# Recognition of an AraC Effector-Binding Domain by a Two-Helix Minibinder

## The target surface

The target is an AraC effector-binding domain-containing protein from the Bacteroidota/Chlorobiota group. The binder covers a face built mainly from one long helix, flanked by a second helical segment, two strand residues and nearby loops. Aromatic and other nonpolar side chains form the middle of this face, while charged and polar groups lie around them.

Target sequence: MDTKIIHEPLEISIYGFSGVALNKDYVGTAFRLMDKMWGIVKSQNIADEGVNIWIYEPDEQVFAGVKLKDVPPQDSGLEFKKIIINRYAYYKHTGPYNMIPQAGSKMKKEIAEQGYNISSPYIEIYGHSTPDPAKSETELLMALKE

The binder is a minibinder of 72 residues, whose two contacting helices are joined by a loop.

Starting binder sequence: MTEEEEEELLEDLKIRYEQLKPVAEEFLEEVRSGKRESPEYDPNLHMALQMYKGAKKEYFEYKKKLKKKRKQ

In silico complex, binder last:
Amino acid sequence: MDTKIIHEPLEISIYGFSGVALNKDYVGTAFRLMDKMWGIVKSQNIADEGVNIWIYEPDEQVFAGVKLKDVPPQDSGLEFKKIIINRYAYYKHTGPYNMIPQAGSKMKKEIAEQGYNISSPYIEIYGHSTPDPAKSETELLMALKE
Amino acid sequence: MTEEEEEELLEDLKIRYEQLKPVAEEFLEEVRSGKRESPEYDPNLHMALQMYKGAKKEYFEYKKKLKKKRKQ
């Protein structure tokens, strides 16, 4: 099985924007939130770590953000999001972005086979941009019920 | 896979393709109107195009595969 179960707590602190995925358009909503966040980060010259993080929570909630090197100016307009998960399933997808849904489906099957139940949040961590889609790295994290 | 599972996957691929298409088209229209840089200088547009083109290819290739399989 390629899906790892991690029993150590994870903390993620990022800056970006939240929104609701109307008509369950999660990927479209995440893209538009991410684009808005990058507009501010670039225009205000905010130092970032270059790693996009998309967070999905119940009630069609989406957050798209980035880790920053320092706390941004209070008036930047960026929202702060902190996530702490105590136990989660982890899978690193190497390859084209369009294969991420299949990787997620495989994760869900492997989680169930190991006797765990999926909770919230679901997190996608997009590695640095690469010209070769086959070398793209996307980390998929699924919180597990205690 | 059962035929039910194949149709569910085809529908999921279709939905993803259809959701990514307007994102890519909106960003490309911004390029045409001068509000956005070309993909070489805009990583968000580059990412949207990669996702859209990949989702489009996957959907239509799987659709063609199922159509061929069910003629047998």

No laboratory binding data stand behind this account; the structures and the outcomes alike were computed.

On the target, Phe31, Met34, Trp54, Tyr97 and Tyr126 formed the nonpolar center, with Asp35 and Arg32 as charged neighbors. Binder helix 1 placed Leu20 and Val23 against this face, and helix 2 contributed Met47 and Met51. The starting design was the first baseline.

## The aromatic center and the Asp35 edge

Trial 1 introduced Met47Val on binder helix 2. Met47 lay against target Phe31, Met34, Trp54, Tyr97 and Tyr126. In this binder, Met47Val was predicted to reduce binding greatly, and the baseline was kept. The position of Val47 could not be modelled with confidence. A likely reason is that the smaller valine filled less of the space among these large side chains.

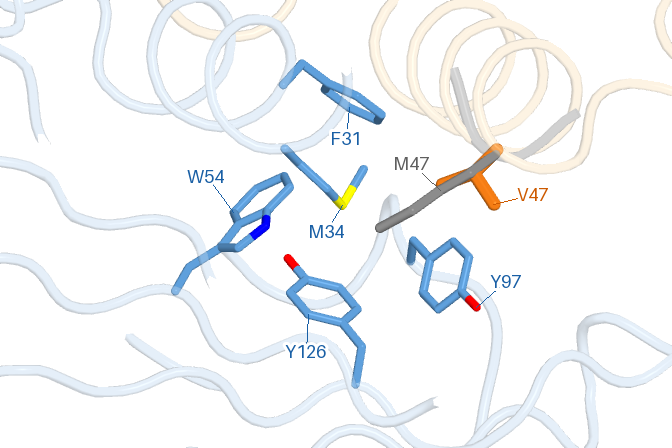
Close-up of Met47Val with target Phe31, Met34, Trp54, Tyr97 and Tyr126; the old side chain is gray, the new one orange and the target's residues blue. These views use one predicted model apiece and draw its polar contacts as dashes; only those that persist from model to model count as bonds in the text.

Trial 2 combined Phe27Leu on helix 1 with Arg36Lys in the loop. Phe27 rested against target Asp35, and Arg36 formed a salt bridge with the same aspartate. Binding of the binder after this pair of mutations was predicted to be much worse than that of the baseline, which stayed in place. Leu27 kept only a marginal contact with Asp35, whereas Lys36 preserved the salt bridge. Because the mutations came together, the loss cannot be assigned to either one.

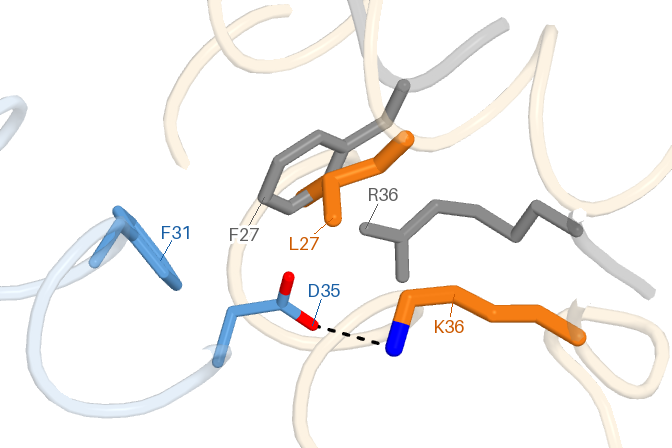
Close-up of Phe27Leu and Arg36Lys with target Phe31 and Asp35.

Trial 3 tested Ala48Ser on helix 2, where Ala48 touched target Phe31. After Ala48Ser, the predicted affinity for the target was about the same, and the baseline was not replaced. Ser48 still touched Phe31, although binder Met47 lost its contact with target Met34. Serine is nearly as small as alanine, which probably explains why so little changed.

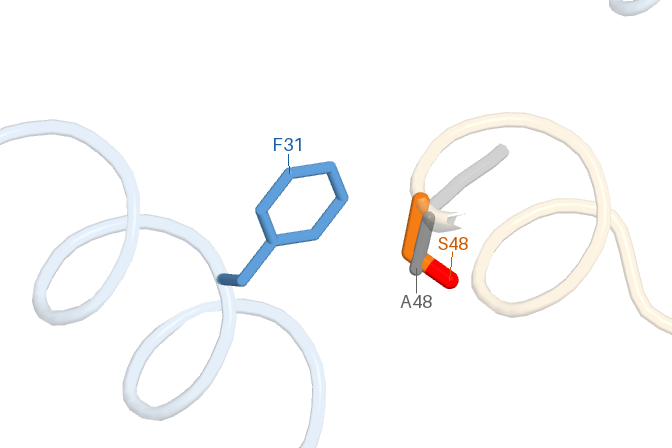
Close-up of Ala48Ser with target Phe31.

Trial 4 returned to the loop with Arg36Glu, reversing the charge of the residue that bridged to target Asp35. The Arg36Glu variant showed greatly reduced predicted binding to the target, so the baseline was unchanged. Glu36 sat near Asp35 with the same negative charge, and binder Asn44 lost its hydrogen bond to that aspartate. Repulsion in place of attraction is the probable cause.

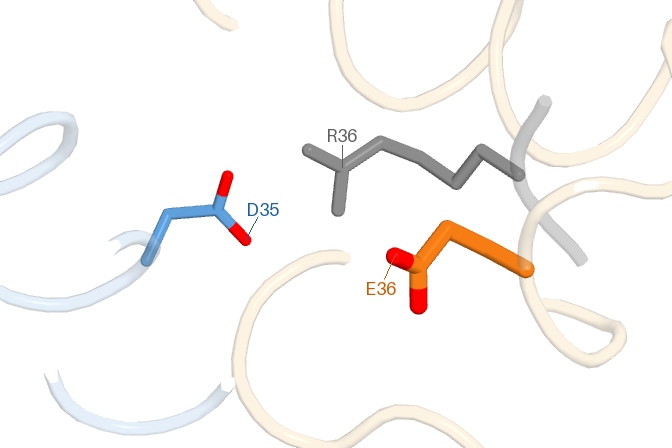
Close-up of Arg36Glu with target Asp35.

## The Asn98 corner and the middle of helix 2

Trial 5 made the mutation Glu58Gln toward the end of helix 2. Glu58 hydrogen-bonded to target Asn98 and Gln102. My guess, from the prediction, is that Glu58Gln strengthens binding; the variant became the new baseline. Gln58 kept the hydrogen bond to Asn98 but not the one to Gln102. The contacts therefore do not account for the gain, though the mutation did remove a negative charge.

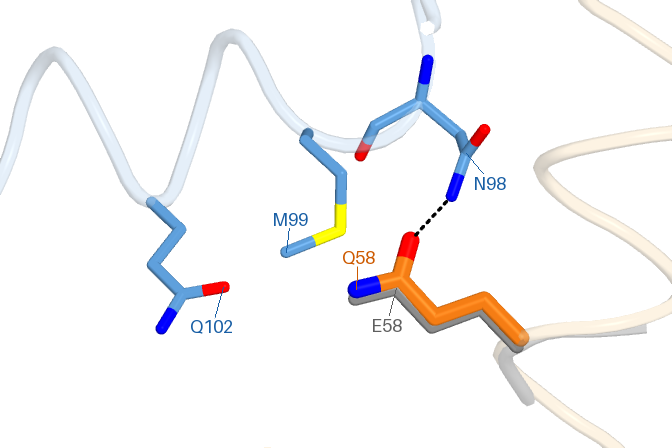
Close-up of Glu58Gln with target Asn98, Met99 and Gln102.

Trial 6 revisited the nonpolar center with Met47His. In the new baseline, Met47 still contacted target Phe31, Met34, Trp54, Tyr97 and Tyr126. In this binder, Met47His was predicted to reduce binding greatly, and it was not carried forward. His47 kept all of those contacts except Met34. The more polar histidine was probably a poorer match for this largely nonpolar setting.

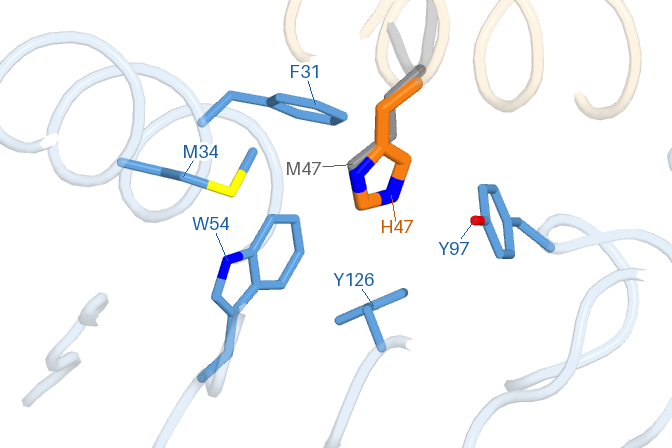
Close-up of Met47His with target Phe31, Met34, Trp54, Tyr97 and Tyr126.

Trial 7 placed a long, positively charged side chain at position 48 through Ala48Lys. Ala48 had touched only target Phe31. Binding of the binder after Ala48Lys was predicted to be worse than that of the baseline, which remained in use. Lys48 kept Phe31 and added a salt bridge with target Asp35, but binder Phe27 lost its contact with Asp35 and Gln19 its hydrogen bond to the backbone of target Lys24. The new charge pair apparently did not make up for these changes.

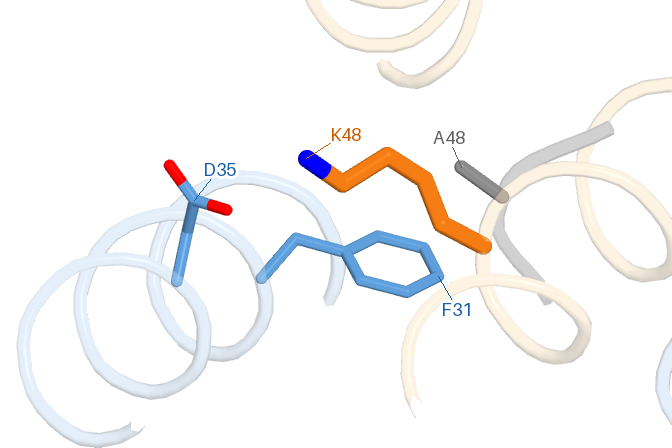
Close-up of Ala48Lys with target Phe31 and Asp35.

Trial 8 examined Glu29Lys on helix 1, at a position without a lasting contact to the target. After Glu29Lys, the predicted affinity for the target was about the same, and the baseline stood. Lys29 made no lasting contact either, so even a reversed charge probably had little to act on there.

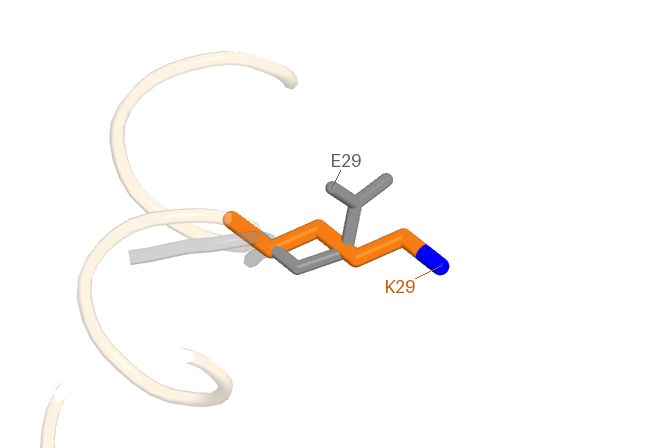
Close-up of Glu29Lys, where no target residue is close enough to be drawn.

Trial 9 paired Val23Leu on helix 1 with Gln58Leu on helix 2. Val23 touched target Phe31, and Gln58 hydrogen-bonded to target Asn98. The double variant showed reduced predicted binding to the target, and the baseline was retained. Leu23 reached both Phe31 and Arg32, while Leu58 touched Asn98 without a hydrogen bond. Binder Leu20 also lost Phe31. Loss of the polar interaction at Asn98 may have contributed, but the pair was not separated.

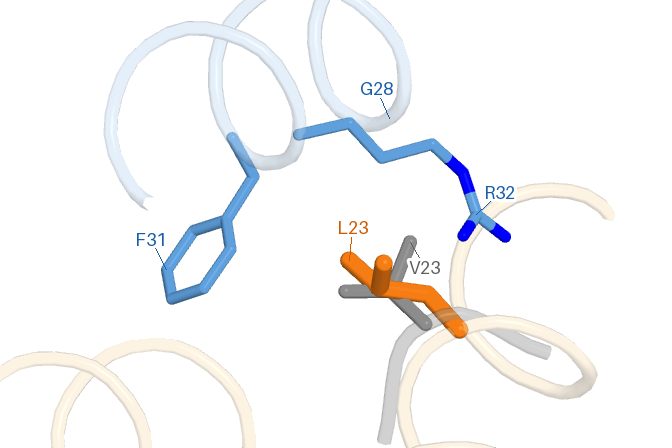
Close-up of Val23Leu with target Gly28, Phe31 and Arg32.

## Helix 1 along Arg32 and Pro101

Trial 10 shortened an acidic side chain with Glu26Asp. Glu26 formed a salt bridge with target Arg32. My guess, from the prediction, is that Glu26Asp leaves binding about unchanged; the baseline was kept. Asp26 had no lasting contact with the target, and Gln19 lost its hydrogen bond to the backbone of Lys24. The salt bridge with Arg32 thus seemed to contribute little overall.

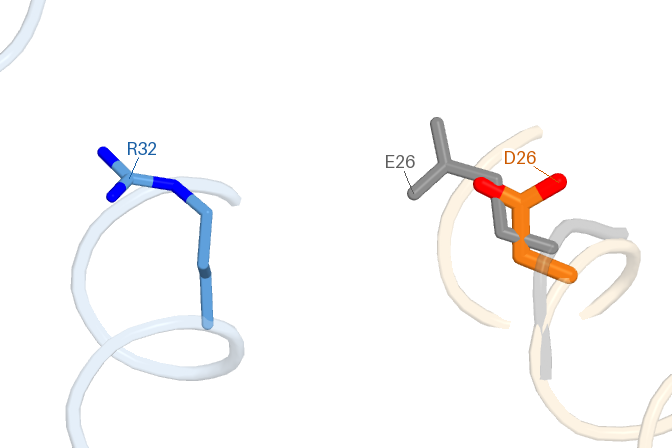
Close-up of Glu26Asp with target Arg32.

Trial 11 joined Arg16Leu to Phe27Val, both on helix 1. Arg16 lay against target Pro101, and Phe27 against Asp35. In this binder, the pair was predicted to reduce binding, and neither mutation was carried forward. Leu16 contacted Val27 and Asn98, and Val27 of the binder contacted target Phe31 instead of Asp35. Binder Asn44 also lost its hydrogen bond to Asp35. The trial does not show which mutation was responsible.

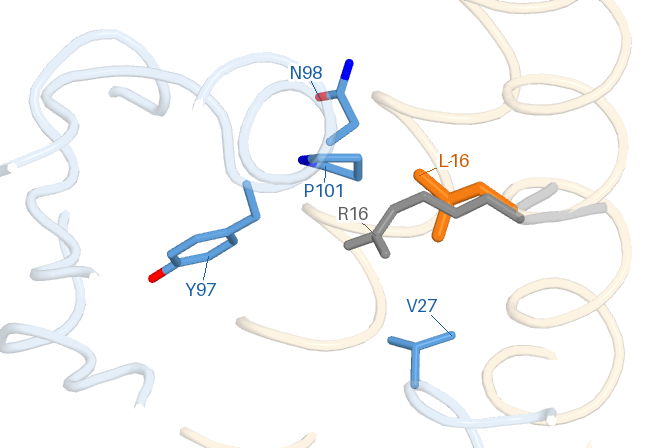
Close-up of Arg16Leu with target Val27, Tyr97, Asn98 and Pro101.

## The Met34–Trp38 side and its neighbors

Trial 12 replaced a polar side chain with a nonpolar one through Asn44Ile on helix 2. Asn44 hydrogen-bonded to target Asp35 and touched Trp38. Binding of the binder after Asn44Ile was predicted to be better than that of the baseline, and this variant replaced it. Ile44 contacted Met34, Asp35 and Trp38. Its nonpolar side chain probably suited Met34 and Trp38 well enough to outweigh the lost hydrogen bond.

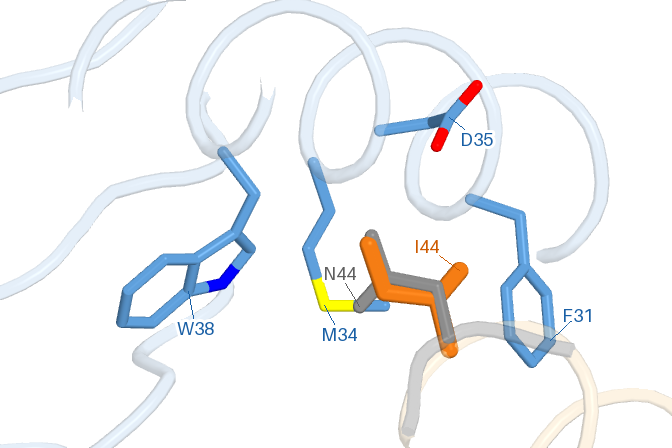
Close-up of Asn44Ile with target Phe31, Met34, Asp35 and Trp38.

Trial 13 combined Arg16Leu on helix 1 with Ala48Glu on helix 2. Arg16 touched target Pro101, and Ala48 touched Phe31. After this pair of mutations, the predicted affinity for the target was higher, and both were carried into the new baseline. Leu16 contacted Val27, Asn98 and Pro101; Glu48 kept Phe31. The backbone of binder Gly54 also gained a hydrogen bond to Asn98. Leucine fits the nonpolar Val27 and Pro101, but the gain belongs to the pair as tested.

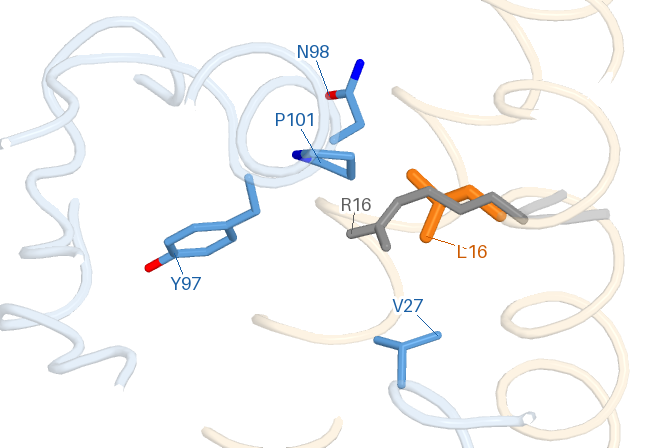
Close-up of Arg16Leu with target Val27, Tyr97, Asn98 and Pro101.

Trial 14 changed Leu16Val and Gln58His together. Leu16 touched target Val27, Asn98 and Pro101, while Gln58 hydrogen-bonded to Asn98 and Gln102. The double variant showed greatly reduced predicted binding to the target, leaving the baseline as it was. Val16 kept only a slight contact with Pro101, and His58 moved to Met99 without either hydrogen bond. Both sites lost interactions, so their shares in the result remain unknown.

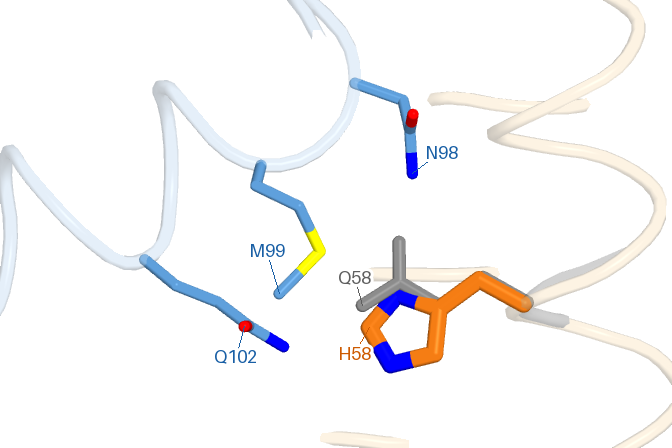
Close-up of Gln58His with target Asn98, Met99 and Gln102.

Trial 15 tested Ile44Lys, at the site where isoleucine met target Met34, Asp35 and Trp38. My guess, from the prediction, is that Ile44Lys weakens binding; the baseline stayed. Lys44 lay against Pro131 instead, and binder Phe27 lost its contact with Asp35. A charged side chain was probably a poor substitute beside Met34 and Trp38.

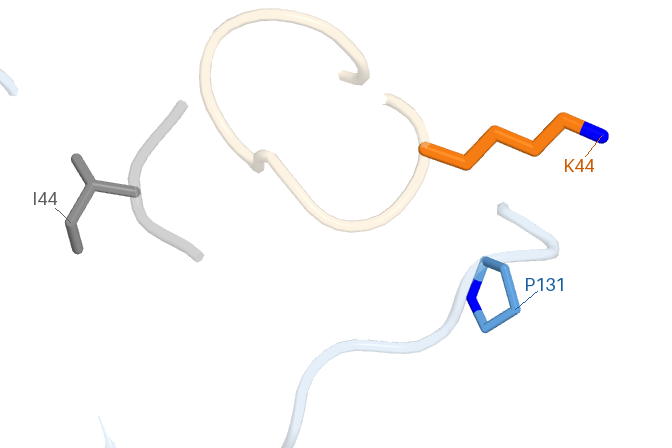
Close-up of Ile44Lys with target Pro131, the old binder laid onto the new pose.

## From the Phe31 contact to the outer rim

Trial 16 introduced Leu20Gln on helix 1. Leu20 lay against target Val27 and Phe31. In this binder, Leu20Gln was predicted to reduce binding greatly, and the baseline was kept. Gln20 still touched Val27 but not Phe31, and binder Leu16 also lost Val27. A polar side chain was probably ill suited to this nonpolar contact.

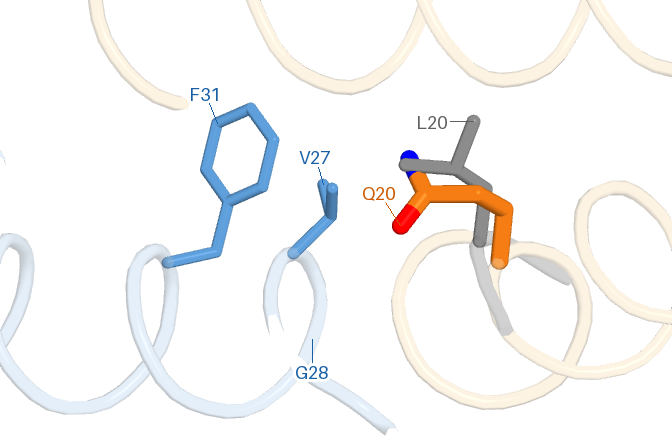
Close-up of Leu20Gln with target Val27, Gly28 and Phe31.

Trial 17 enlarged a small residue through Ala55His on helix 2. Ala55 had only a marginal contact with target Asn98. Binding of the binder after Ala55His was predicted to be about on par with that of the baseline, which was not replaced. His55 gained contacts with Asn98 and Pro101, but Leu16 lost Val27 and Asn98, and the Gly54 backbone lost its hydrogen bond to Asn98. Gains and losses may have offset one another.

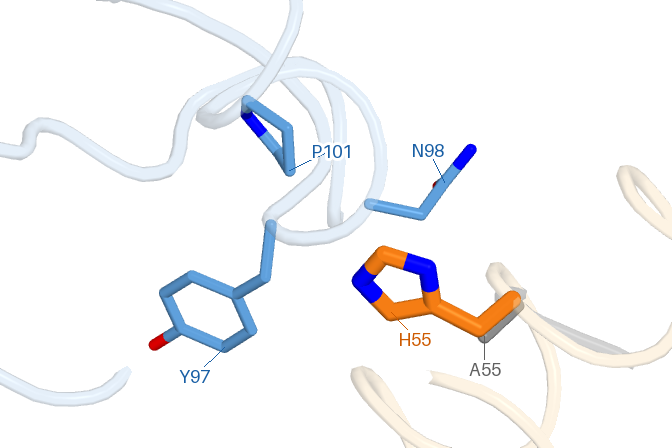
Close-up of Ala55His with target Tyr97, Asn98 and Pro101.

Trial 18 examined Gln19Arg on helix 1. Gln19 hydrogen-bonded to the backbone of target Lys24 and touched Asp25. After Gln19Arg, the predicted affinity for the target was about the same, and the baseline remained. Arg19 hydrogen-bonded to the backbone of Asn23 and still touched Asp25. One polar side chain had apparently taken over much the same role as the other.

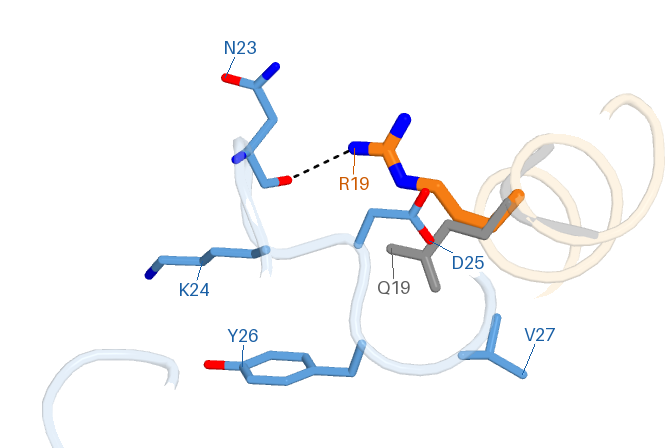
Close-up of Gln19Arg with target Asn23, Lys24, Asp25, Tyr26 and Val27.

The overall best design was therefore the one from trial 13, carrying Arg16Leu, Asn44Ile, Ala48Glu and Glu58Gln. Its predicted binding was far better than that of the starting design.

Final binder sequence: MTEEEEEELLEDLKILYEQLKPVAEEFLEEVRSGKRESPEYDPILHMELQMYKGAKKQYFEYKKKLKKKRKQ

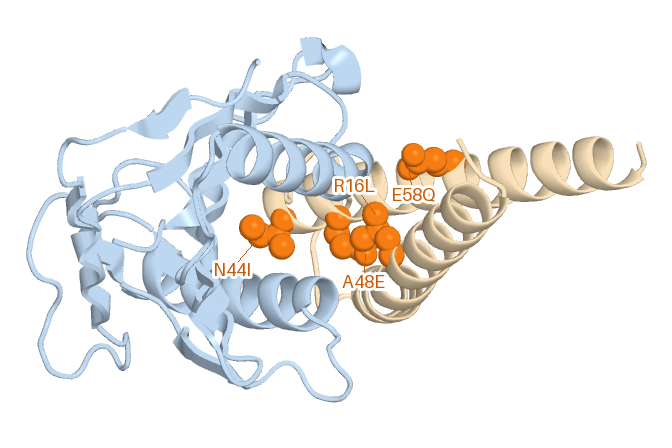
The whole final complex, with the target pale blue, the binder pale orange and the side chains that differ from the start shown as orange spheres.

## What this target wants from a binder

The predictions favor a nonpolar core on the binder. Position 47 calls for methionine against Phe31, Met34, Trp54, Tyr97 and Tyr126; valine and histidine both fared much worse. Leucine is favored at position 20, where glutamine was costly. At position 44, isoleucine beside Met34 and Trp38 was preferred to asparagine or lysine.

Around that core, charge and polarity matter by location. A positive side chain at position 36 suits target Asp35, and a negative one should be avoided. Glutamine is favored over glutamate at position 58, near Asn98; leucine and histidine appeared there only in weaker pairs.

Other preferences are less certain. Leucine at position 16 and glutamate at position 48 improved the prediction together, not separately. Serine was tolerated at position 48, but lysine was not. Phe27 and Val23 are best kept for now, since their replacements were tested only within unfavorable pairs. Positions 19, 26, 29 and 55 tolerated the single mutations tried, so they offer more freedom than the core.